# Reading the binding face of Cas2

A tryptophan at the edge of a largely hydrophobic helical face is the landmark of this site. The target is bacterial Cas2, a CRISPR-associated endonuclease, and the binder is a 70-residue helical miniprotein.

Target sequence: MYAIAYDLNTDAAERHGAWAKIARVLESHGFCRQQGSVFYGDENTSAMTCARAVLELYDKYPWFWEVVRDMRMLRISEQDDLLAIVPNRLRLDQQDAA

Starting binder: SDVEEFLEEIREMLEDDSEDNKEFLRVIRGILEAAMRNGANIEMAMKKVEALARQFAREMREARERRAQQ

The predicted pose of the binder on its target:
Amino acid sequence: MYAIAYDLNTDAAERHGAWAKIARVLESHGFCRQQGSVFYGDENTSAMTCARAVLELYDKYPWFWEVVRDMRMLRISEQDDLLAIVPNRLRLDQQDAA
Amino acid sequence: SDVEEFLEEIREMLEDDSEDNKEFLRVIRGILEAAMRNGANIEMAMKKVEALARQFAREMREARERRAQQ
């Protein structure tokens, strides 16, 4: 599975409505927003999927060079909720004791 | 041109003429052409594309190795 994470120049992004436009392109390639500017694909996404999405952004939006400060392709074999690292008994005891 | 020489270096890095590698070369050419049209720093764009190409080549090599073991 692959994800795309990016960071934008805030002023330039606002001028171009970039957040929504970038999200729409990434969603059309099978990515879903997870956190802010982090989009996860599914089990069928590949490095080529990421490359095609990025090309569409560069091709469709001439301003994209101005807006993007960083964009990364992340290979994800497994993910975990860091709060799940705490044993469930300990977490439930803390919540119930309140 | 500098762009054509750069793309030839990437083609050699990819090792073969698979359809995925051919499509990837078209993708990165498109990115560099967009950079030129928009007056972007082409040297910086080439550096970013080179990093992407190295990651892509690794992924394609690993995929080939997985298929060969099945």
């Amino acid at each position: 599975m692959y994800a795309i994470a990016y960071d934008l120049n805030t002023d330039a992004a606002e001028r171009h409505g970039a957040w929504a436009k970038i999200a729409r392109v990434l969603e059309s390639h099978g990515f879903c927003r997870q956190q802010g500017s982090v989009f996860y694909g599914d089990e069928n996404t590949s490095a080529m999927t990421c490359a095609r999405a990025v090309l569409e952004l560069y091709d469709k939006y001439p301003w994209f060079w101005e807006v993007v400060r960083d964009m990364r392709m992340l290979r994800i074999s497994e993910q975990d909720d860091l709060l799940a690292i705490v044993p469930n008994r300990l977490r439930l005891d803390q919540q119930d004791a309140a | 041109s500098d762009v054509e020489e750069f793309l030839e270096e990437i083609r050699e890095m990819l090792e073969d003429d698979s359809e995925d590698n051919k499509e990837f070369l078209r993708v990165i050419r498109g990115i560099l052409e967009a950079a030129m049209r928009n007056g972007a720093n082409i040297e910086m764009a080439m550096k970013k594309v080179e990093a992407l190409a190295r990651q892509f080549a690794r992924e394609m090599r690993e995929a080939r190795e997985r298929r060969a073991q099945q």

Nothing here is measured in an experiment: structures and binding effects alike are computational predictions.

At the start, the binder's helix 2 runs from target M48 past L55 and Y58 to that tryptophan, W65. Its helix 3 reaches the target's strand residues Y2, M73 and R75. Each variant is made from the running best and compared with it.

## The strand patch and the helix 2 rim

Q: Does Q55H leave binding intact?

A: Yes, and it greatly improves predicted binding. Binder Q55 lies against target M73 and hydrogen-bonds to its backbone. Histidine gives up that bond but touches both M73 and Y2, suggesting that a compact ring suits this patch. Elsewhere, the backbone of binder N38 gains a hydrogen bond to target W65, while binder A35 loses touch with it. This becomes the running best.

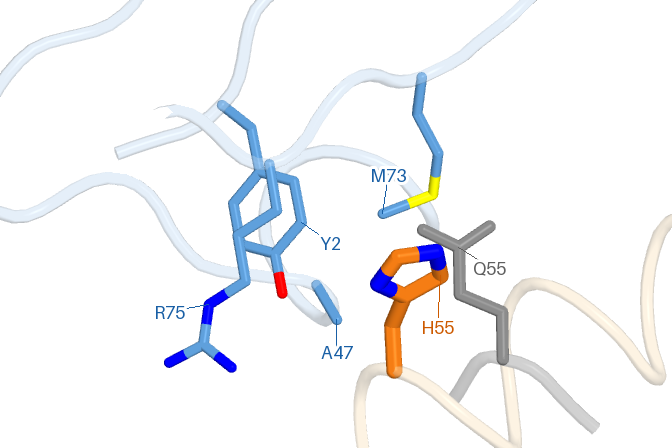
Q55H near target Y2, A47, M73 and R75, with the old side chain gray, the new one orange and target residues blue, as in every close-up. In every panel, a dashed line is a polar contact in that particular model; the description keeps to bonds found in a majority of the models.

Q: True or false: H55W would cost the binder some of its binding.

A: True; the predicted loss is large. The variant cannot be placed reliably, so its contacts are unknown. Tryptophan may be too bulky for histidine's place by target Y2 and M73. H55 stays.

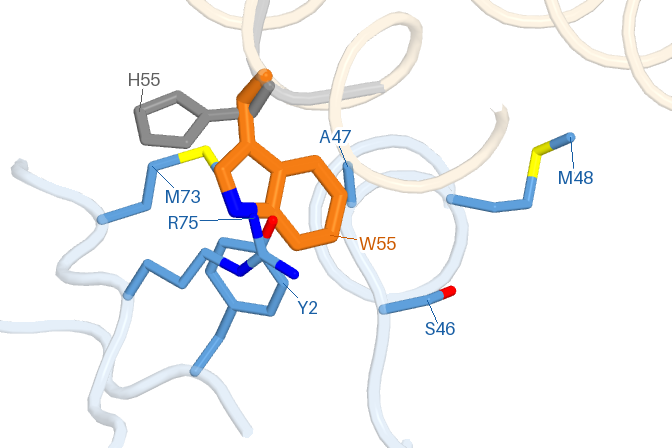
H55W laid onto the earlier pose, near target Y2, A47, M73 and R75.

Q: Is R26S/A34Q/A35M/A40L likely to gain or lose affinity?

A: It is likely to lose a great deal. Binder position 26 has no steady contact either way. The enlarged residues keep their partners on the target, Y58, D59 and W65, and Q34 adds a hydrogen bond to D59. However, binder R37 loses its salt bridge to target D59, N38 its bond to the backbone of target Y58, and I31 its contact with target V54. Crowding is plausible, though no single substitution can be blamed. The set is dropped.

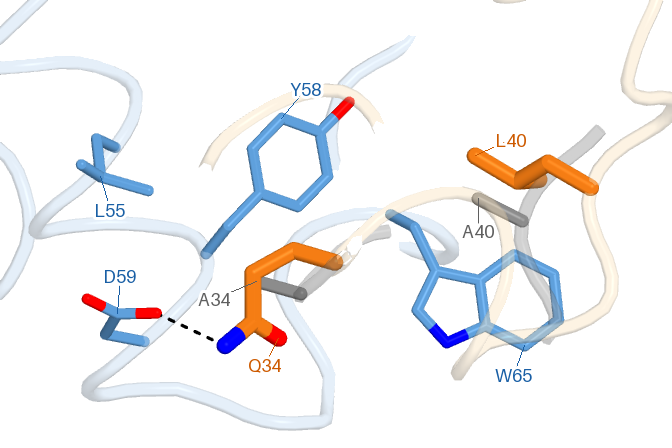
A34Q and A40L near target L55, Y58, D59 and W65.

Q: Does binding survive L52I/A63E?

A: Yes, and it is predicted to improve. Isoleucine meets target A51 and M73 just as leucine does, and position 63 stays off the interface. Binder V27 also gains contact with target M48. A branched side chain may fit more snugly, but the contacts do not separate the two effects. Both are carried forward.

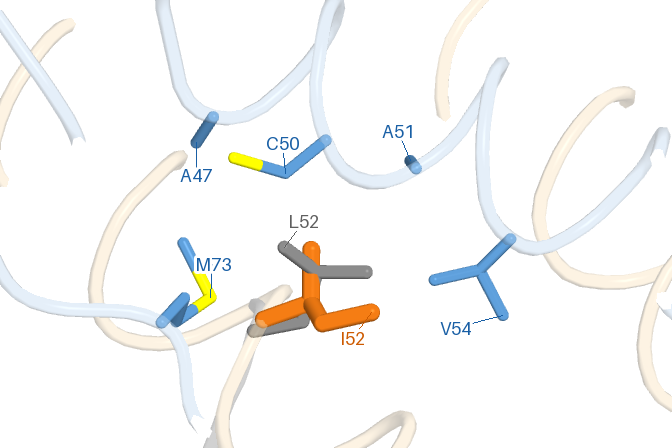
L52I near target A47, A51, V54 and M73.

## Along the helical face

Q: True or false: N38A would weaken binding.

A: True, according to the prediction. Binder N38 hydrogen-bonds to the backbone of target Y58, rests against P62 and uses its own backbone to bond with W65. Alanine only grazes P62 and W65, so the missing amide probably leaves this end less well anchored. N38 stays.

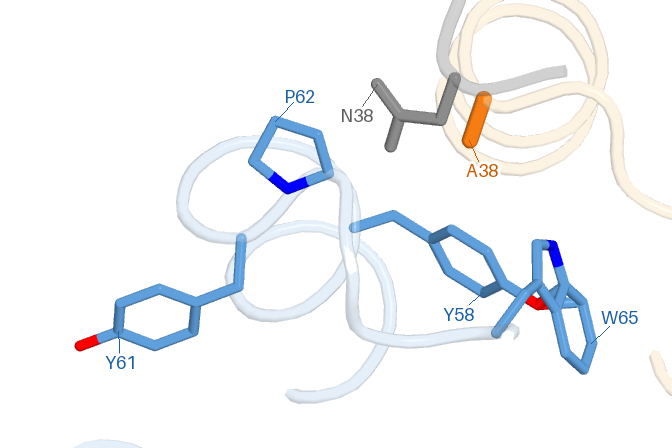
N38A near target Y58, Y61, P62 and W65.

Q: Should D20E gain or lose affinity?

A: Likely neither; predicted affinity holds. Both acids merely brush target M48, so the extra methylene seems to find little to do. Binder V27 loses its M48 contact at no evident cost. The running best is unchanged.

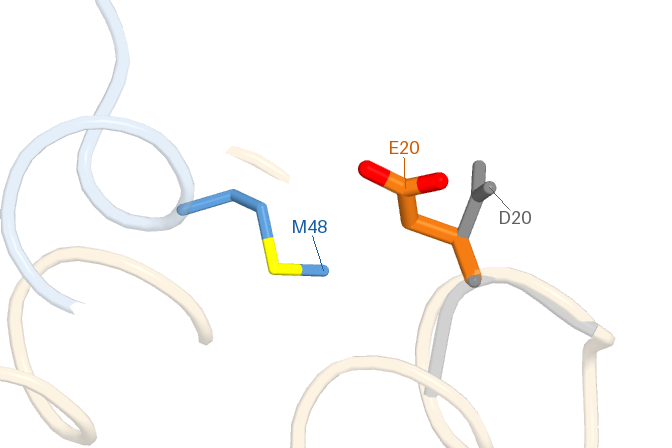
D20E beside target M48.

Q: Does F24E/A35L/F56L/E59D leave binding intact?

A: No, predicted binding is badly impaired. Position 24 loses target A51 and brings a charge against hydrophobic M48. The shorter acid at binder position 59 keeps its hydrogen bonds to target Y2 and the A47 backbone but no longer nestles against S46 and A47. The leucines add contacts, L35 with target W65 and L56 with M48, while binder N38 loses its hold on target Y58 and P62. Several causes are possible, and none of the substitutions is kept.

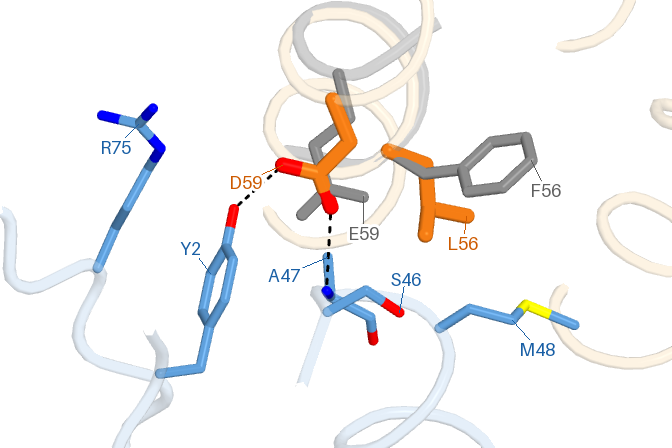
E59D and F56L near target Y2, S46, A47, M48 and R75.

Q: True or false: I52K/E59D would cost some binding.

A: True; the computed loss is large, and no dependable pose emerges. Lysine would put a charge where isoleucine meets target A51 and M73, and aspartate shortens the reach toward Y2. Either could be responsible, and both are discarded.

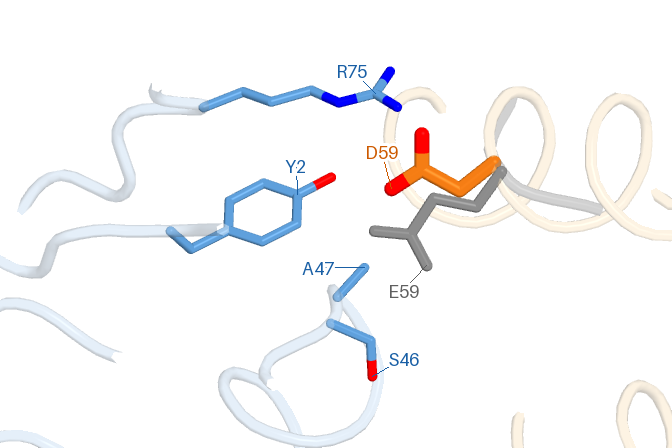
E59D laid onto the earlier pose, near target Y2, S46, A47 and R75.

Q: Is D20E/M44Q likely to gain or lose affinity?

A: Likely neither; affinity is predicted to stay about level. Binder position 20 again only skims target M48, and neither methionine nor glutamine at 44 makes steady contact in this design. The running best stands.

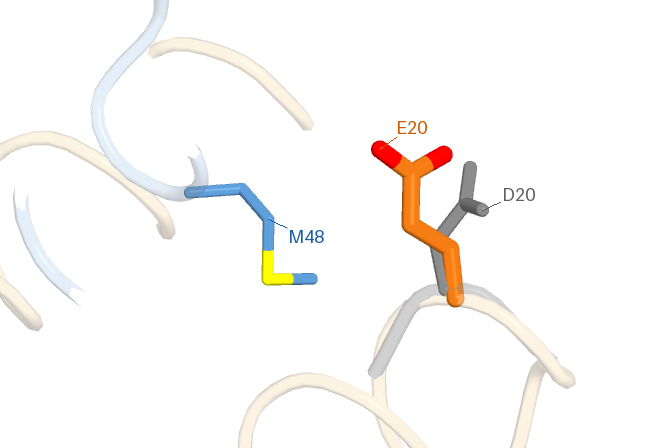
D20E next to target M48.

Q: Does V27I/I31V/A34H/A40L preserve binding?

A: No, it sharply impairs predicted binding, leaving no trustworthy pose. In the running best, binder V27 and I31 together cover the target from M48 to Y58, while A34 and A40 sit against target Y58 and W65. Resizing them all may spoil a close fit, but their separate effects are unknown. The set is dropped.

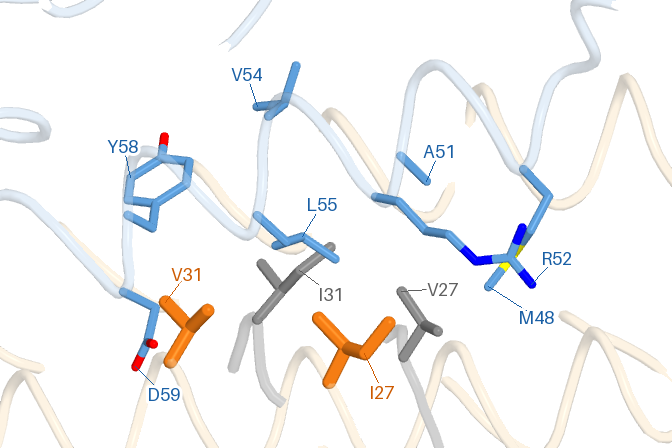
I31V and V27I near target M48, A51, R52, V54, L55 and Y58.

## Helix 3 and the tryptophan corner

Q: True or false: I52P would reduce binding.

A: True, and heavily so in the prediction. Position 52 loses target A51 and M73, and the pose shifts. Binder F56 takes up those contacts, while I31 loses target A51 and V54. Proline lacks a backbone NH and probably distorts the middle of helix 3. I52 stays.

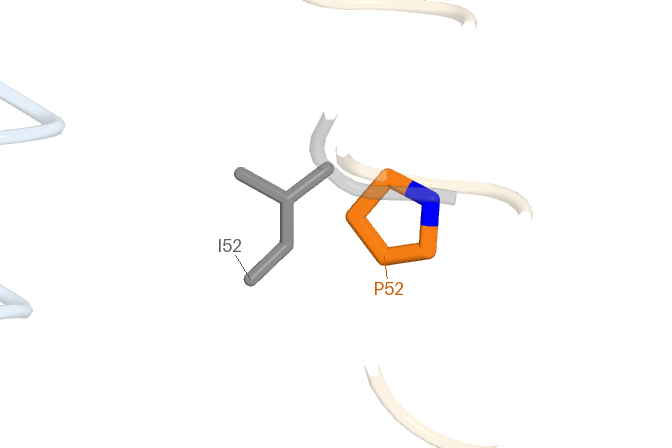
I52P, with the earlier binder laid onto the variant's pose and no target residue drawn.

Q: Would N38R gain or lose affinity?

A: It is predicted to lose a lot. Arginine still touches target P62 and finds the backbone of D59, but asparagine's bonds to Y58 and W65 disappear. A long side chain apparently cannot reproduce the short amide's geometry. N38 is kept.

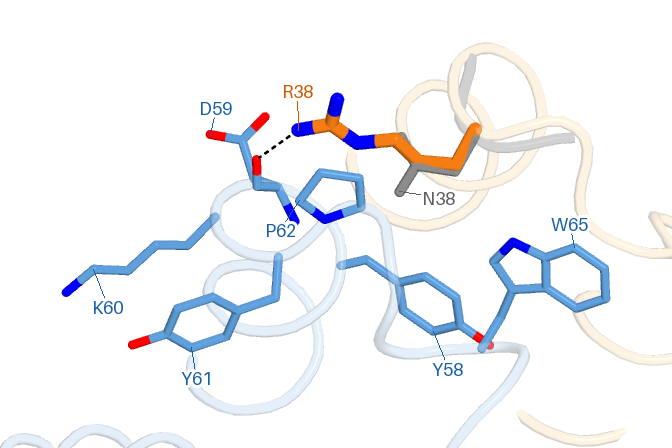
N38R near target Y58, D59, P62 and W65.

Q: Does F24Q/A40Q leave binding intact?

A: No, predicted binding falls steeply and the pose becomes uncertain. Binder F24 normally covers target M48 and A51, and A40 touches W65. Polar amides may suit these hydrophobic surfaces poorly, though neither is tested alone. Neither is kept.

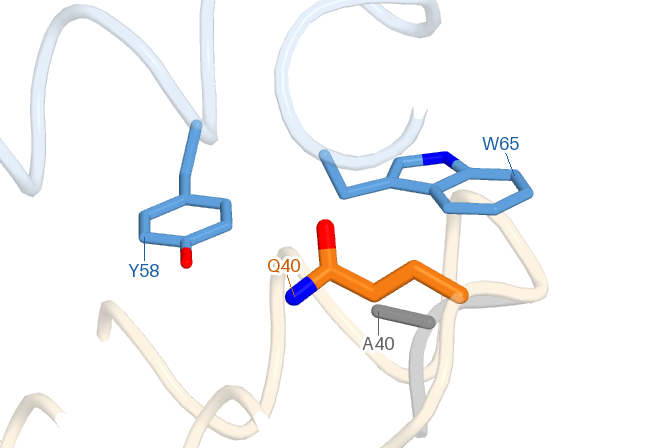
A40Q near target Y58 and W65.

Q: True or false: N38I would give up some binding.

A: True; a large loss is predicted. Isoleucine contacts target P62 and W65, but the hydrogen bonds are gone. Taken with alanine and arginine, this suggests that position 38 depends on asparagine's particular bonding more than on bulk. N38 remains.

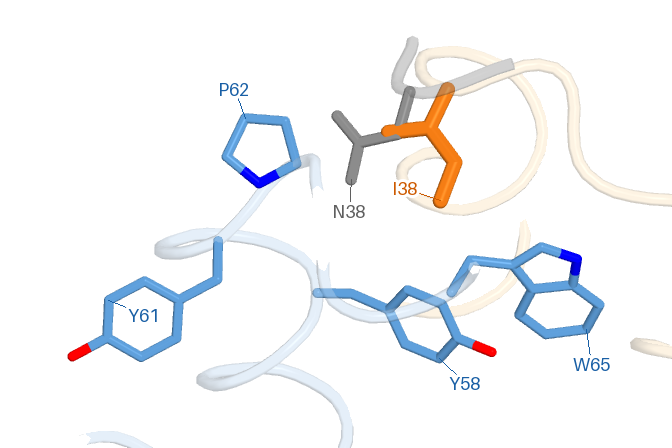
N38I near target Y58, Y61, P62 and W65.

Q: Is M36Q/M44Q/A45P/K48I likely to gain or lose affinity?

A: It is likely to gain. Position 36 stays off the target, but the start of helix 3 now engages. Binder Q44 lies against target W65 and hydrogen-bonds to Y58 and to the backbones of W65 and V68. Binder P45 meets target Y58, and sits early in the helix, where proline is more easily tolerated. Binder K48 only brushes target D70 and M71, whereas isoleucine settles against V54 and Y58. M44Q makes no such contacts when paired with D20E, so it may need these neighbours. The whole set enters the running best.

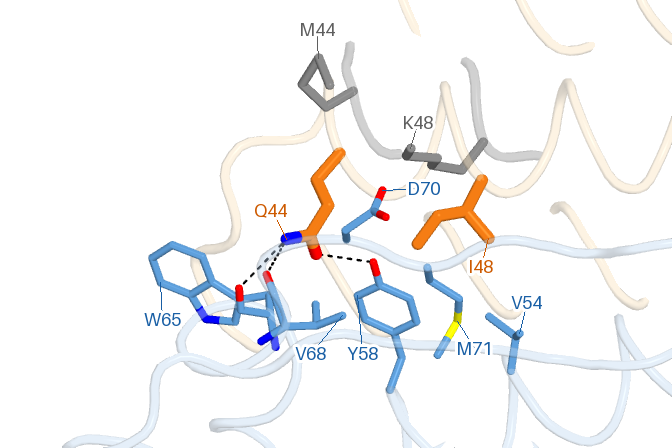
M44Q and K48I near target V54, Y58, W65, V68, D70 and M71.

Q: Does A40E leave binding intact?

A: No, it impairs predicted binding. Glutamate loses alanine's contact with target W65, binder Q44 loses its bond to the W65 backbone, and binder I31 loses target A51. A larger, charged group seems ill suited to this loop position beside the ring. A40 stays.

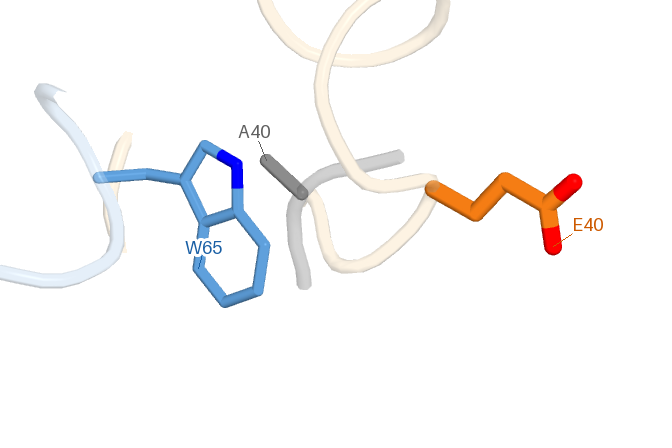
A40E beside target W65.

## What Cas2 wants from a binder

The best design overall carries M36Q/M44Q/A45P/K48I/L52I/Q55H/A63E. It is predicted to bind far better than the start, with a confidently modelled interface.

Final binder: SDVEEFLEEIREMLEDDSEDNKEFLRVIRGILEAAQRNGANIEQPMKIVEAIARHFAREMREERERRAQQ

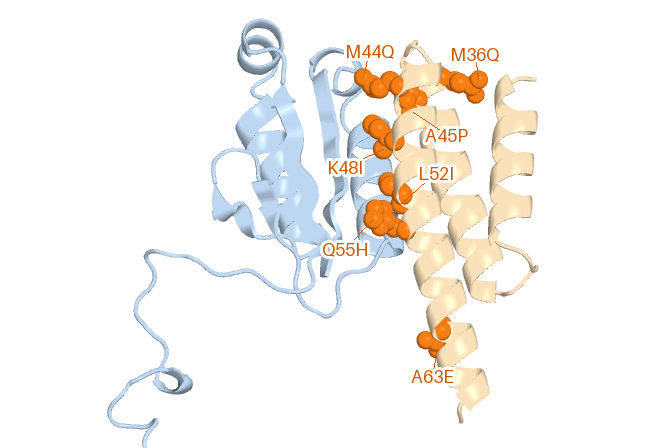
The final complex, with the target pale blue, the binder pale orange and side chains that differ from the start as orange spheres.

The predictions favor hydrophobic cover for the target's face from M48 to Y58, supplied by binder F24, V27, I31, I48 and I52. At the target's Y58 and W65 corner, they favor asparagine at binder position 38, alanine at 40, and Q44 together with P45 and I48. By target Y2 and M73, they favor histidine at 55 and retaining glutamate at 59, although aspartate is tried there only in combination. Salt bridges line the edges, joining binder E23, R37 and E62 to target R52, D59 and R75 respectively. Binder position 20 accepts either acid.

The predictions argue against tryptophan at 55, proline at 52, glutamate at 40, and alanine, arginine or isoleucine at 38. Less certainly, since the evidence comes from combined substitutions, they discourage polar groups at 24, a charge at 52 and added bulk at 34, 35 and 40.